# Shaping a minibinder against a bacterial nuclease

The starting design is a 66-residue, three-helix minibinder that lays its third helix along its target, a bacterial nuclease.

Target sequence: MQVEEQEQKALVQWLKLKKIFHFAPMNENKQSFTNPKVAMMIENKAKSMGKVKGVSDLIVMLPNKILFIELKRKEKSKAKVSYSQNAFLSKIGQFCYAKPYVCYGAKEAIEVVEKELKNFNQ

Starting binder: NALKEAIGRLFPDPKAKRETVESYNRRIRDMEIKRDTGDPDDAGYLQVIINAMEIYRDAILIVLAQ

This is the structural model for those sequences.
């Protein structure tokens, strides 16, 4: 819980530093946008996405794909992925453009984002 | 500003940004068709994808207007 939130904060800080577009459907405080019209637009659409059961904590936008990242604490043996979270990731991954991931800690999520971004640039 | 930098990192000039917006419009339309003609149990998941694409496309349009 508190440990998982720390991992989310670290990942978001890294995404902001690297200028990678992202948003959180369930938590508007994790979205960092300077233009108030953009922030409101994104908040409204992200809020409706949060109504979908099990939706990922974080969505990362790359040019050709949408990463649906379920971020857990780095201690895998203590991490729990709910049935609804697994069902969401399994279903969303069946559609074009969507790439679901379960990541244990911010470092693992950063590696995933870097891999996907590198693949686009090649 | 962070938004301009994030979009500019991937799409360096106005032509690339406009082409990307047009590509996203096509992708959104394709997903809307799938949402409306496919399994109704999938509609909510497809709508999540549509909303994410709309967010990104609209962010690019805002940067273009600056």
């Amino acid at each position: 819980m508190q440990v998982e939130e720390q991992e989310q904060k670290a990942l978001v800080q890294w995404l902001k530093l690297k200028k990678i577009f992202h948003f959180a459907p369930m938590n508007e405080n994790k979205q960092s946008f300077t233009n108030p019209k953009v922030a409101m637009m994104i908040e409204n659409k992200a809020k409706s996405m949060g109504k979908v059961k099990g939706v990922s904590d974080l969505i990362v936008m790359l040019p050709n794909k949408i990463l649906f990242i379920e971020l857990k604490r780095k201690e895998k043996s203590k991490a729990k992925v709910s049935y609804s979270q697994n069902a969401f990731l399994s279903k969303i991954g069946q559609f074009c453009y969507a790439k679901p991931y379960v990541c244990y800690g911010a470092k693992e999520a950063i590696e995933v984002v870097e891999k996907e971004l590198k693949n686009f640039n090649q | 500003n962070a938004l301009k930098e994030a979009i500019g990192r991937l799409f360096p000039d106005p032509k690339a940004k406009r082409e990307t917006v047009e590509s996203y419009n096509r992708r959104i339309r394709d997903m809307e068709i799938k949402r409306d003609t496919g399994d109704p149990d999938d509609a909510g998941y497809l709508q999540v994808i549509i909303n994410a694409m709309e967010i990104y496309r609209d962010a690019i349009l805002i940067v273009l207007a600056q």

Helix 3 covers a largely hydrophobic surface running from the target's Phe95 and Ile92 to its Phe21 and Phe23, with salt bridges to target Lys91 and Lys45. Helix 1 rests near target Lys19 and Phe21, while helix 2 meets target Pro63 and Tyr97.

All structures and binding outcomes here are computed predictions, and none has been measured. Each step mutates the working design, meaning the best so far, and is compared with it. Only improvements are carried forward, and mutations always refer to the binder.

## Helix 1 and the edges of the interface

Step 1. Binder Arg9, on helix 1, only grazes target Lys18, Ile20 and Leu117. Does the Arg9Lys variant hold the target more tightly?

Result: Seemingly not; its predicted grip loosens. The lysine hydrogen bonds to the backbone of target Lys18, but binder Leu3 leaves target Val38, and binder Arg57 comes near the like-charged target Lys45. These shifts may outweigh the new bond.

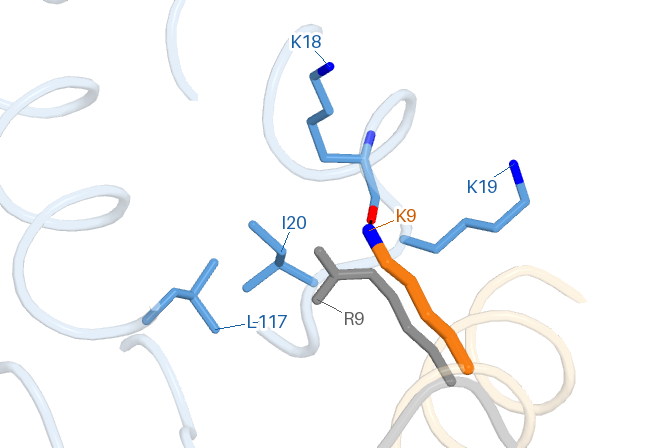
Arg9Lys, with the old side chain in gray, the new one in orange, and target Lys18, Lys19, Ile20 and Leu117 in blue. Here and below, any dashes link polar atoms that lie close in one sampled model; the text follows the consensus of the predictions, so the two can differ.

Step 2. Binder Tyr45, on helix 3, lies against target Val52, Phe88, Lys91, Ile92 and Phe95. How does binding shift, if at all, with Tyr45Ala plus Arg9Tyr at the lightly engaged position 9?

Result: Predicted binding shifts downward. Tyr9 rests on target Lys19, while Ala45 scarcely reaches the ring's former neighbours. Lost aromatic packing is a likely cause, though either mutation could contribute.

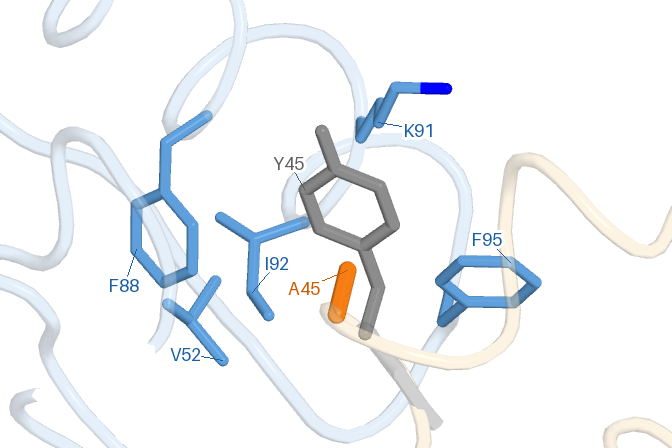
Tyr45Ala among target Val52, Phe88, Lys91, Ile92 and Phe95.

Step 3. Binder Met31 leans on target Tyr97, and binder Gly44 just brushes target Val52. What is the binding outcome of Met31Leu with Gly44Leu?

Result: Essentially unchanged binding is predicted. Leu31 keeps the contact with target Tyr97, and Leu44 settles on target Val52. The added packing may be too peripheral to matter, or the two effects may cancel.

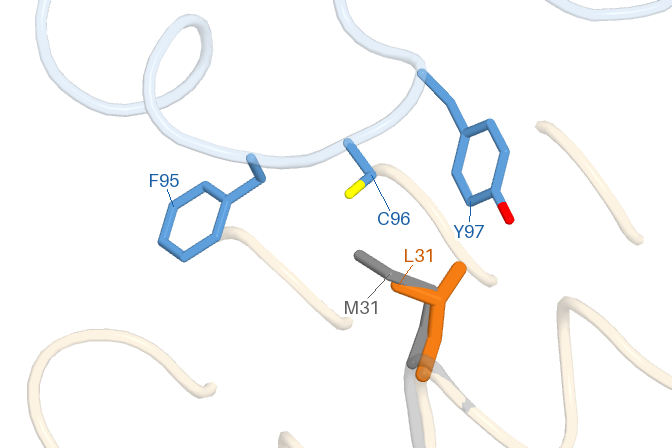
Met31Leu beside target Phe95, Cys96 and Tyr97.

## The hydrophobic face of helix 3

Step 4. Binder Val48 sits against target Met49, Val52 and Phe68. Does Val48Ile improve recognition of the target?

Result: No; predicted recognition is about the same. Ile48 keeps those partners and reaches target Phe88, while binder Tyr45 loses target Val52. There appears to be room for an extra carbon, but little net benefit.

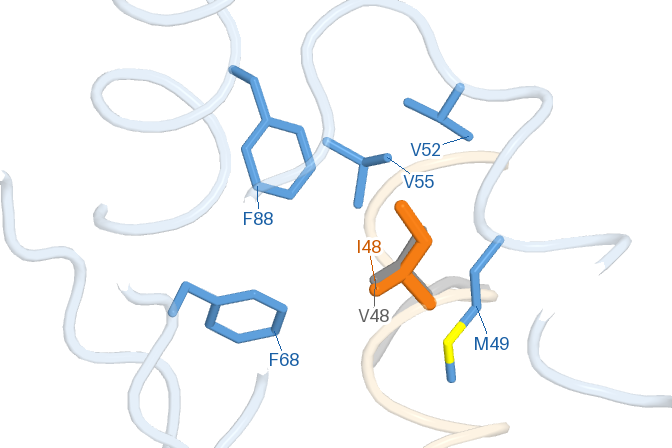
Val48Ile among target Met49, Val52, Phe68 and Phe88.

Step 5. Binder Ile55 nestles among target Phe21, Phe23, Ile42 and Lys45. Does the Ile55Gln variant hold on more tightly?

Result: Seemingly not; its modelled grip loosens greatly. Gln55 retains only target Phe23, and binder Ala52 and Glu54 also lose packing. A polar amide probably suits this greasy site poorly, since it must shed water without gaining hydrogen bonds to the target.

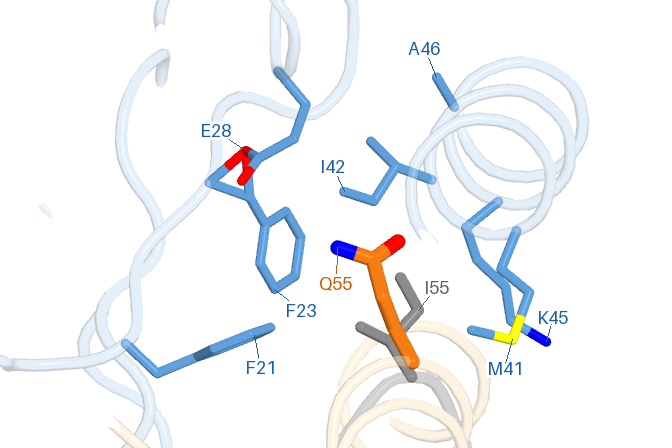
Ile55Gln among target Phe21, Phe23, Ile42 and Lys45.

Step 6. Binder Asp42 forms a salt bridge with target Lys91 and touches target Phe95, while binder Ile49 fits against target Ile92, Phe95 and Ala98. How does binding shift with Asp42Leu and Ile49Trp?

Result: It shifts downward in the prediction. Leu42 touches target Lys91 but cannot pair with its charge. Trp49 gains target Ile66, Phe68 and Tyr97 but loses Ile92, and binder Tyr24 loses its hydrogen bonds to the target backbone. The bulky ring, the missing salt bridge or both may be responsible.

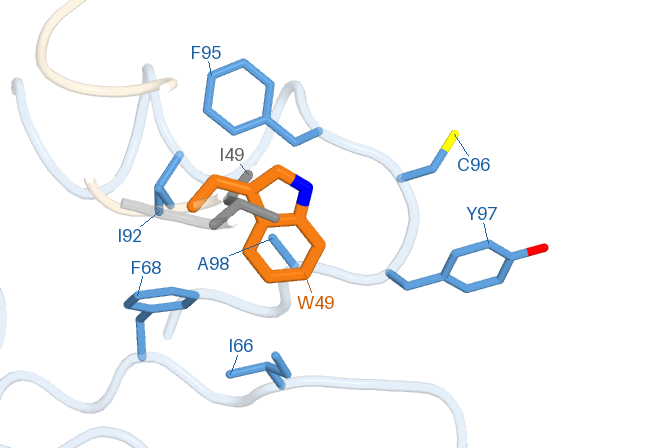
Ile49Trp among target Ile66, Phe68, Ile92, Phe95 and Tyr97.

Step 7. Binder Arg27 hydrogen bonds to the backbone of target Pro63 and lies on target Tyr97; binder Val48 meets target Met49, Val52 and Phe68. What is the outcome of Arg27Ser with Val48Trp?

Result: Severely impaired binding is predicted. Ser27 hydrogen bonds to target Tyr97 instead of Pro63. Trp48 spreads onto target Pro25, Val55, Ile59 and Phe88, while binder Ala52 loses target Met61. The ring may wedge the helix out of place, though the lost backbone bond could also matter.

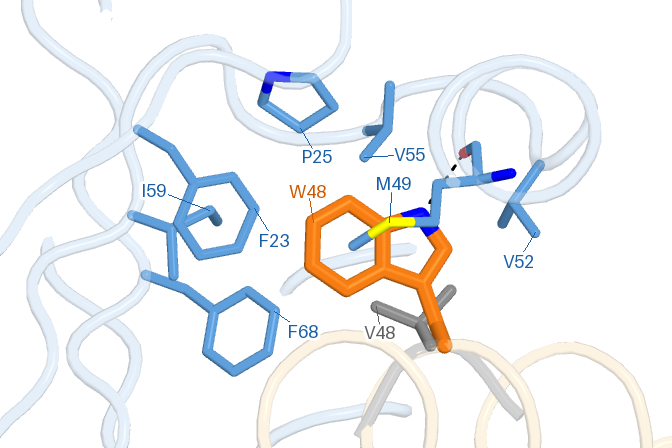
Val48Trp among target Pro25, Met49, Val52, Val55, Ile59 and Phe68.

## The tip of helix 1 and the flanks of helix 3

Step 8. Binder Ala2 has no lasting contact with the target, and binder Asn51 hydrogen bonds to target Ser48 and touches target Met49. Do Ala2Leu and Asn51Ser improve recognition?

Result: Yes, predicted recognition improves, and both mutations enter the working design. Leu2 reaches target Lys16, Ser32 and Phe33, while Ser51 lies against target Lys45 and Met49. The leucine plausibly helps by covering fresh surface, but the credit belongs to the pair.

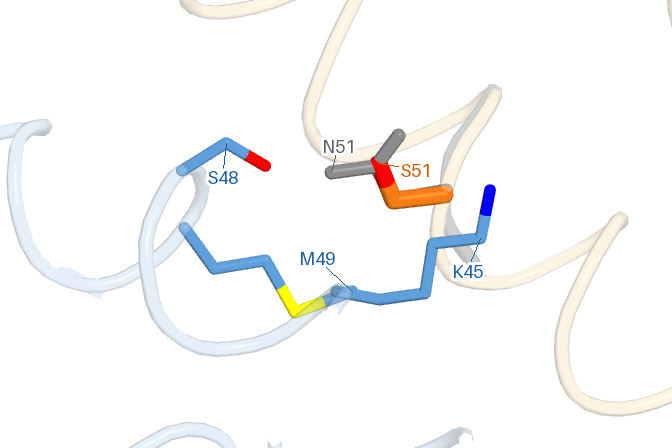
Asn51Ser beside target Lys45, Ser48 and Met49.

Step 9. Binder Tyr45 covers the patch around target Phe88 and Phe95, whereas binder Gln47 has no settled partner. Does the variant with Tyr45Glu and Gln47Met hold on more tightly?

Result: Seemingly not; its computed grip loosens. Met47 finds target Ser48 and Met49, but Glu45 gives up target Val52 and Phe95, and binder Asp42 loses its salt bridge. A carboxylate on this mostly hydrophobic patch is a plausible cost, although it is not tested alone.

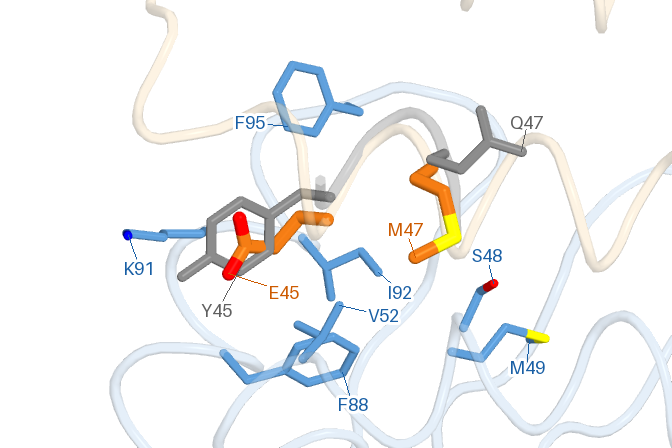
Tyr45Glu and Gln47Met with target Ser48, Met49, Phe88, Lys91 and Phe95.

Step 10. Binder Leu2 touches target Lys16, Ser32 and Phe33, and binder Tyr45 still covers the target's Phe88 patch. How does binding shift with Leu2Glu and Tyr45Phe?

Result: Predicted binding moves downward. Phe45 keeps all the tyrosine's packing partners. Glu2 stays on target Phe33 and hydrogen bonds to target Thr34, but leaves Lys16 and Ser32. The contacts do not settle whether the loss comes from replacing the leucine or removing the hydroxyl.

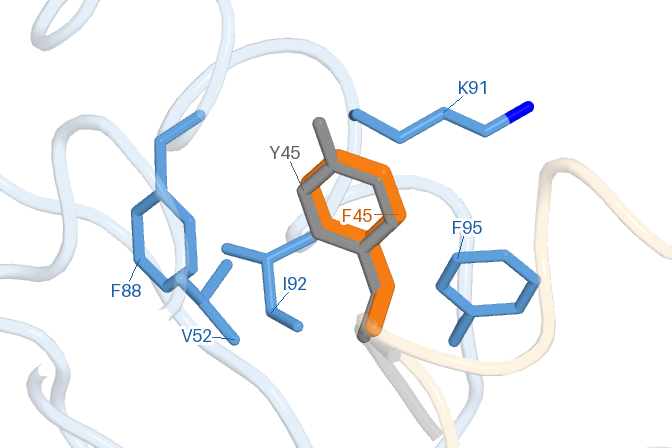
Tyr45Phe among target Val52, Phe88, Lys91, Ile92 and Phe95.

Step 11. Near the end of helix 3, binder Ile62 rests on target Lys37 and Val38. What is the binding outcome of Ile62Arg?

Result: Impaired binding is expected. Arg62 keeps target Val38 but loses Lys37. Isoleucine can lie along a lysine's hydrocarbon stem, whereas arginine brings a like charge, which is probably unwelcome here.

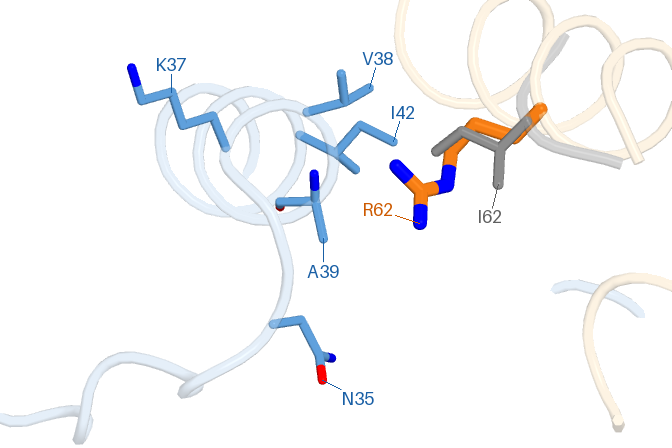
Ile62Arg near target Asn35, Lys37 and Val38.

Step 12. Binder Glu54 forms a salt bridge with target Lys45, and binder Leu2 lies on target Lys16, Ser32 and Phe33. Do Leu2Glu and Glu54Lys improve recognition?

Result: No; modelled recognition is largely unaffected. This time Glu2 forms a salt bridge with target Lys16, besides meeting target Phe33 and Thr34. Lys54 still touches target Lys45, whose salt bridge passes to binder Asp58. The new charge pairs may compensate for what is lost.

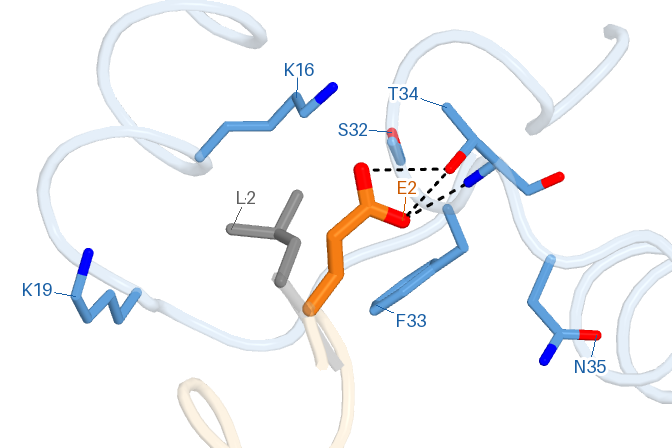
Leu2Glu near target Lys16, Ser32, Phe33 and Thr34.

## Around the target's Phe21 and Phe95

Step 13. Binder Ala6 sits against target Lys19 and Phe33, and binder Asp42 pairs with target Lys91 beside Phe95. Does the variant with Ala6Glu and Asp42Ala hold on more tightly?

Result: Seemingly not; its predicted grip loosens sharply. Glu6 presses on target Lys19, Ile20 and Phe21, hydrogen bonding to the Phe21 backbone. Ala42 keeps target Phe95 without the salt bridge, and binder Tyr45 loses Phe95. Confining one charge while removing another's partner could be costly at both sites.

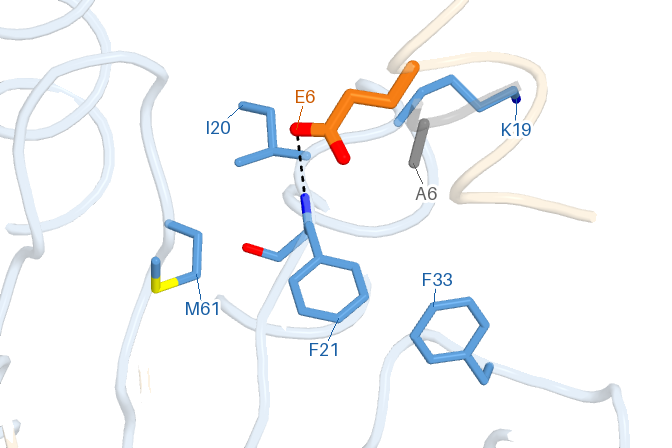
Ala6Glu among target Lys19, Ile20, Phe21 and Phe33.

Step 14. Binder Ile49 fits against target Ile92, Phe95 and Ala98. How does binding shift, if at all, with Ile49Phe?

Result: Computed binding shifts steeply downward. Phe49 gains target Phe68 and Tyr97 but loses Ile92, as tryptophan does, and some contacts of helices 1 and 2 rearrange. A flat ring seems unable to reproduce the fit of the branched isoleucine, although both are hydrophobic.

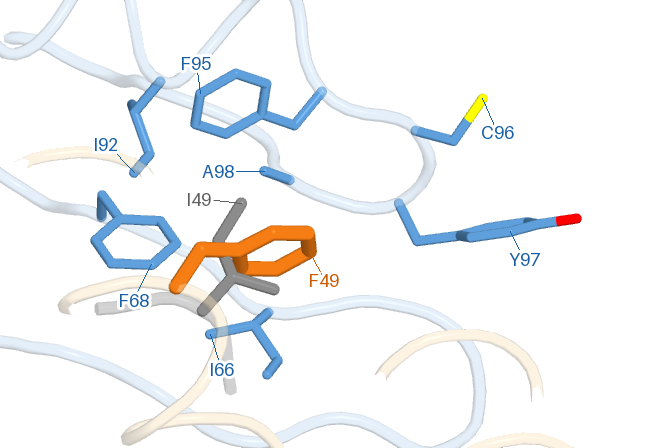
Ile49Phe among target Phe68, Ile92, Phe95, Tyr97 and Ala98.

Step 15. Binder Leu2 meets target Lys16, Ser32 and Phe33, and binder Ile62 meets target Lys37 and Val38. What is the outcome of Leu2Glu with Ile62Ala?

Result: Impaired binding is predicted. Glu2 retains only target Lys16, and Ala62 touches target Phe33 in place of the isoleucine's partners. Thinner packing at both positions probably contributes, in unknown shares.

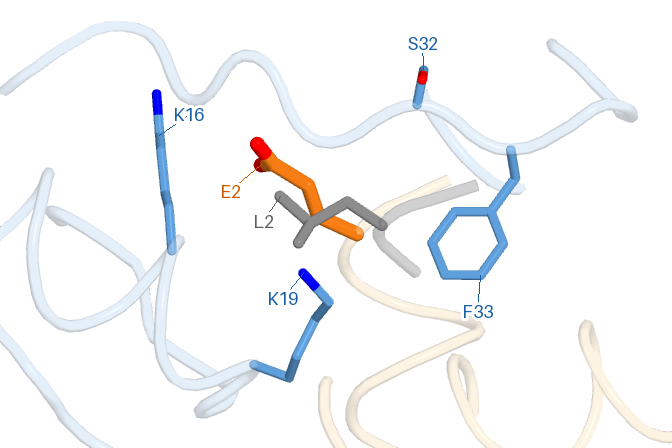
Leu2Glu near target Lys16, Lys19, Ser32 and Phe33.

Step 16. Binder Tyr56 lies on target Phe21 and Met61, and binder Ala59 also meets Phe21. Do Tyr56Lys and Ala59Ser improve recognition?

Result: No, predicted recognition worsens greatly. The variant cannot be placed reliably on the target, so its contacts are unknown. Presenting a charge and a hydroxyl to a hydrophobic surface may remove an important anchor.

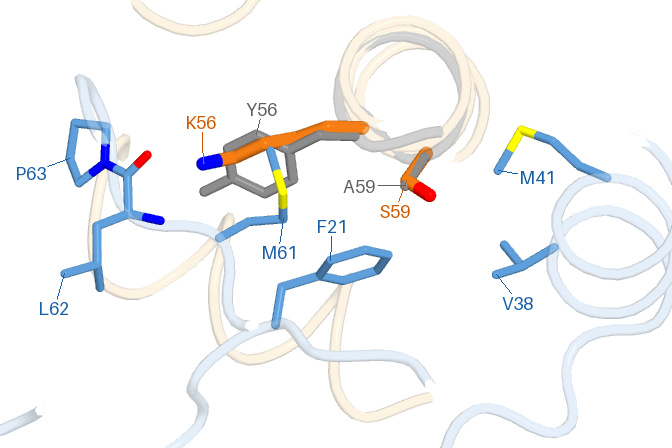
Tyr56Lys and Ala59Ser, laid onto the earlier design's pose, near target Phe21, Val38, Met41 and Met61.

Step 17. Binder Ile49 again starts against target Ile92, Phe95 and Ala98. Does the Ile49Thr variant hold on more tightly?

Result: Seemingly not; its modelled grip is far looser. Thr49 only skims target Ile66, Phe68, Ile92 and Phe95. Threonine branches like isoleucine but is shorter and polar, so it probably leaves the site underfilled. Together with the aromatic variants, this suggests a need for both the shape and the hydrophobicity of isoleucine.

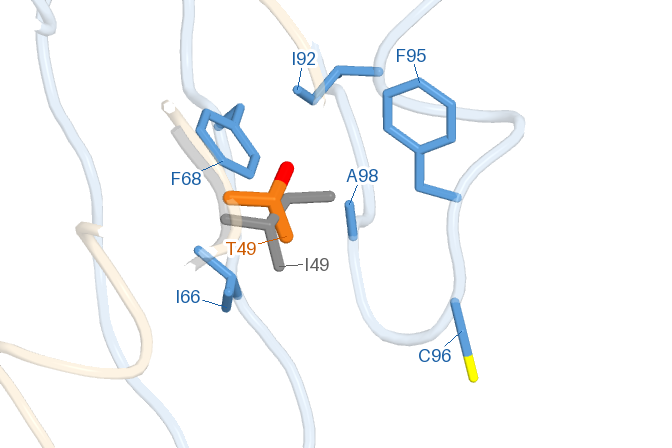
Ile49Thr among target Ile66, Phe68, Ile92 and Phe95.

Step 18. Binder Ala52 faces target Ile66, and binder Asp42 engages target Lys91 and Phe95. How does binding shift with Asp42Ser and Ala52Trp?

Result: It shifts far downward in the prediction. Ser42 replaces the salt bridge with a hydrogen bond. Trp52 reaches target Phe23, Ile42, Met49, Ile59 and Phe68, while binder Leu2 and Arg27 lose contacts. So large a ring may prevent close seating, though its effect is not isolated.

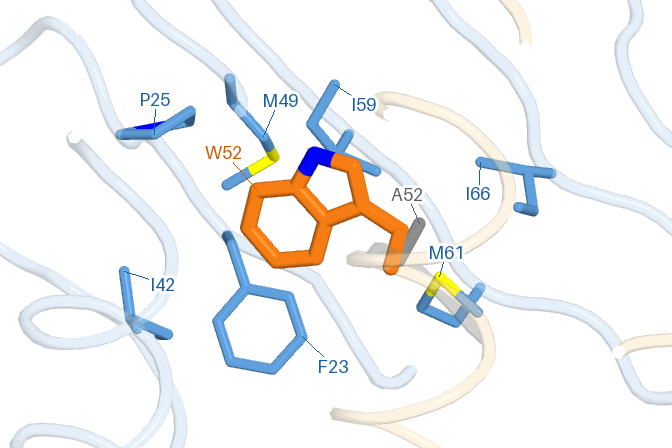
Ala52Trp among target Phe23, Ile42, Met49, Ile59 and Ile66.

## Helix 1 beside the target's Pro63

Step 19. Binder Leu10 touches target Pro63. What is the binding outcome of Leu10Phe?

Result: Improved binding is predicted, and the mutation joins the working design. Phe10 keeps target Pro63 and adds target Leu62, Leu117 and Phe120, while binder Ala6 gains target Phe21. The ring appears to fill a hydrophobic patch that leucine does not span.

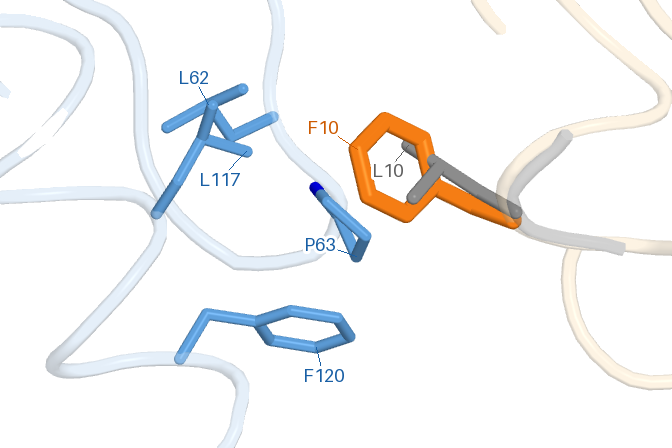
Leu10Phe among target Leu62, Pro63, Leu117 and Phe120.

## The whole interface

The best design carries Ala2Leu, Leu10Phe and Asn51Ser, and its predicted binding is far better than that of the starting design.

Final binder: NLLKEAIGRFFPDPKAKRETVESYNRRIRDMEIKRDTGDPDDAGYLQVIISAMEIYRDAILIVLAQ

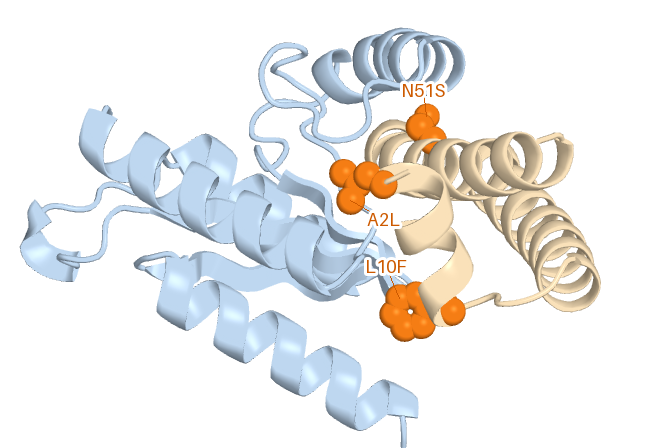
The final complex, with the target in pale blue, the binder in pale orange and the side chains that differ from the start as orange spheres.

What does this target want from a binder?

The predictions favor a closely fitted hydrophobic face on helix 3. The clearest cases are binder Ile49, against target Ile92 and Phe95, and binder Ile55, against target Phe21 and Phe23. Binder position 48 accepts valine or isoleucine. Paired mutations suggest, less firmly, keeping tyrosines at 45 and 56 and alanines at 52 and 59.

Around that face, the predictions favor binder Phe10 on the patch by target Leu117 and Phe120, and binder Leu2 together with Ser51. They prefer arginine to lysine at position 9, and isoleucine to arginine at 62. The salt bridge from binder Asp42 to target Lys91 and the backbone hydrogen bonds made by binder Tyr24 and Arg27 also seem worth preserving, though none is tested alone.

They disfavor polar or charged side chains on the hydrophobic face, a positive charge beside target Lys37, and large rings at binder position 49 and probably at 48 and 52. Variants with those rings touch more of the target yet are predicted to bind less well, so added bulk seems useful only where the target has room for it.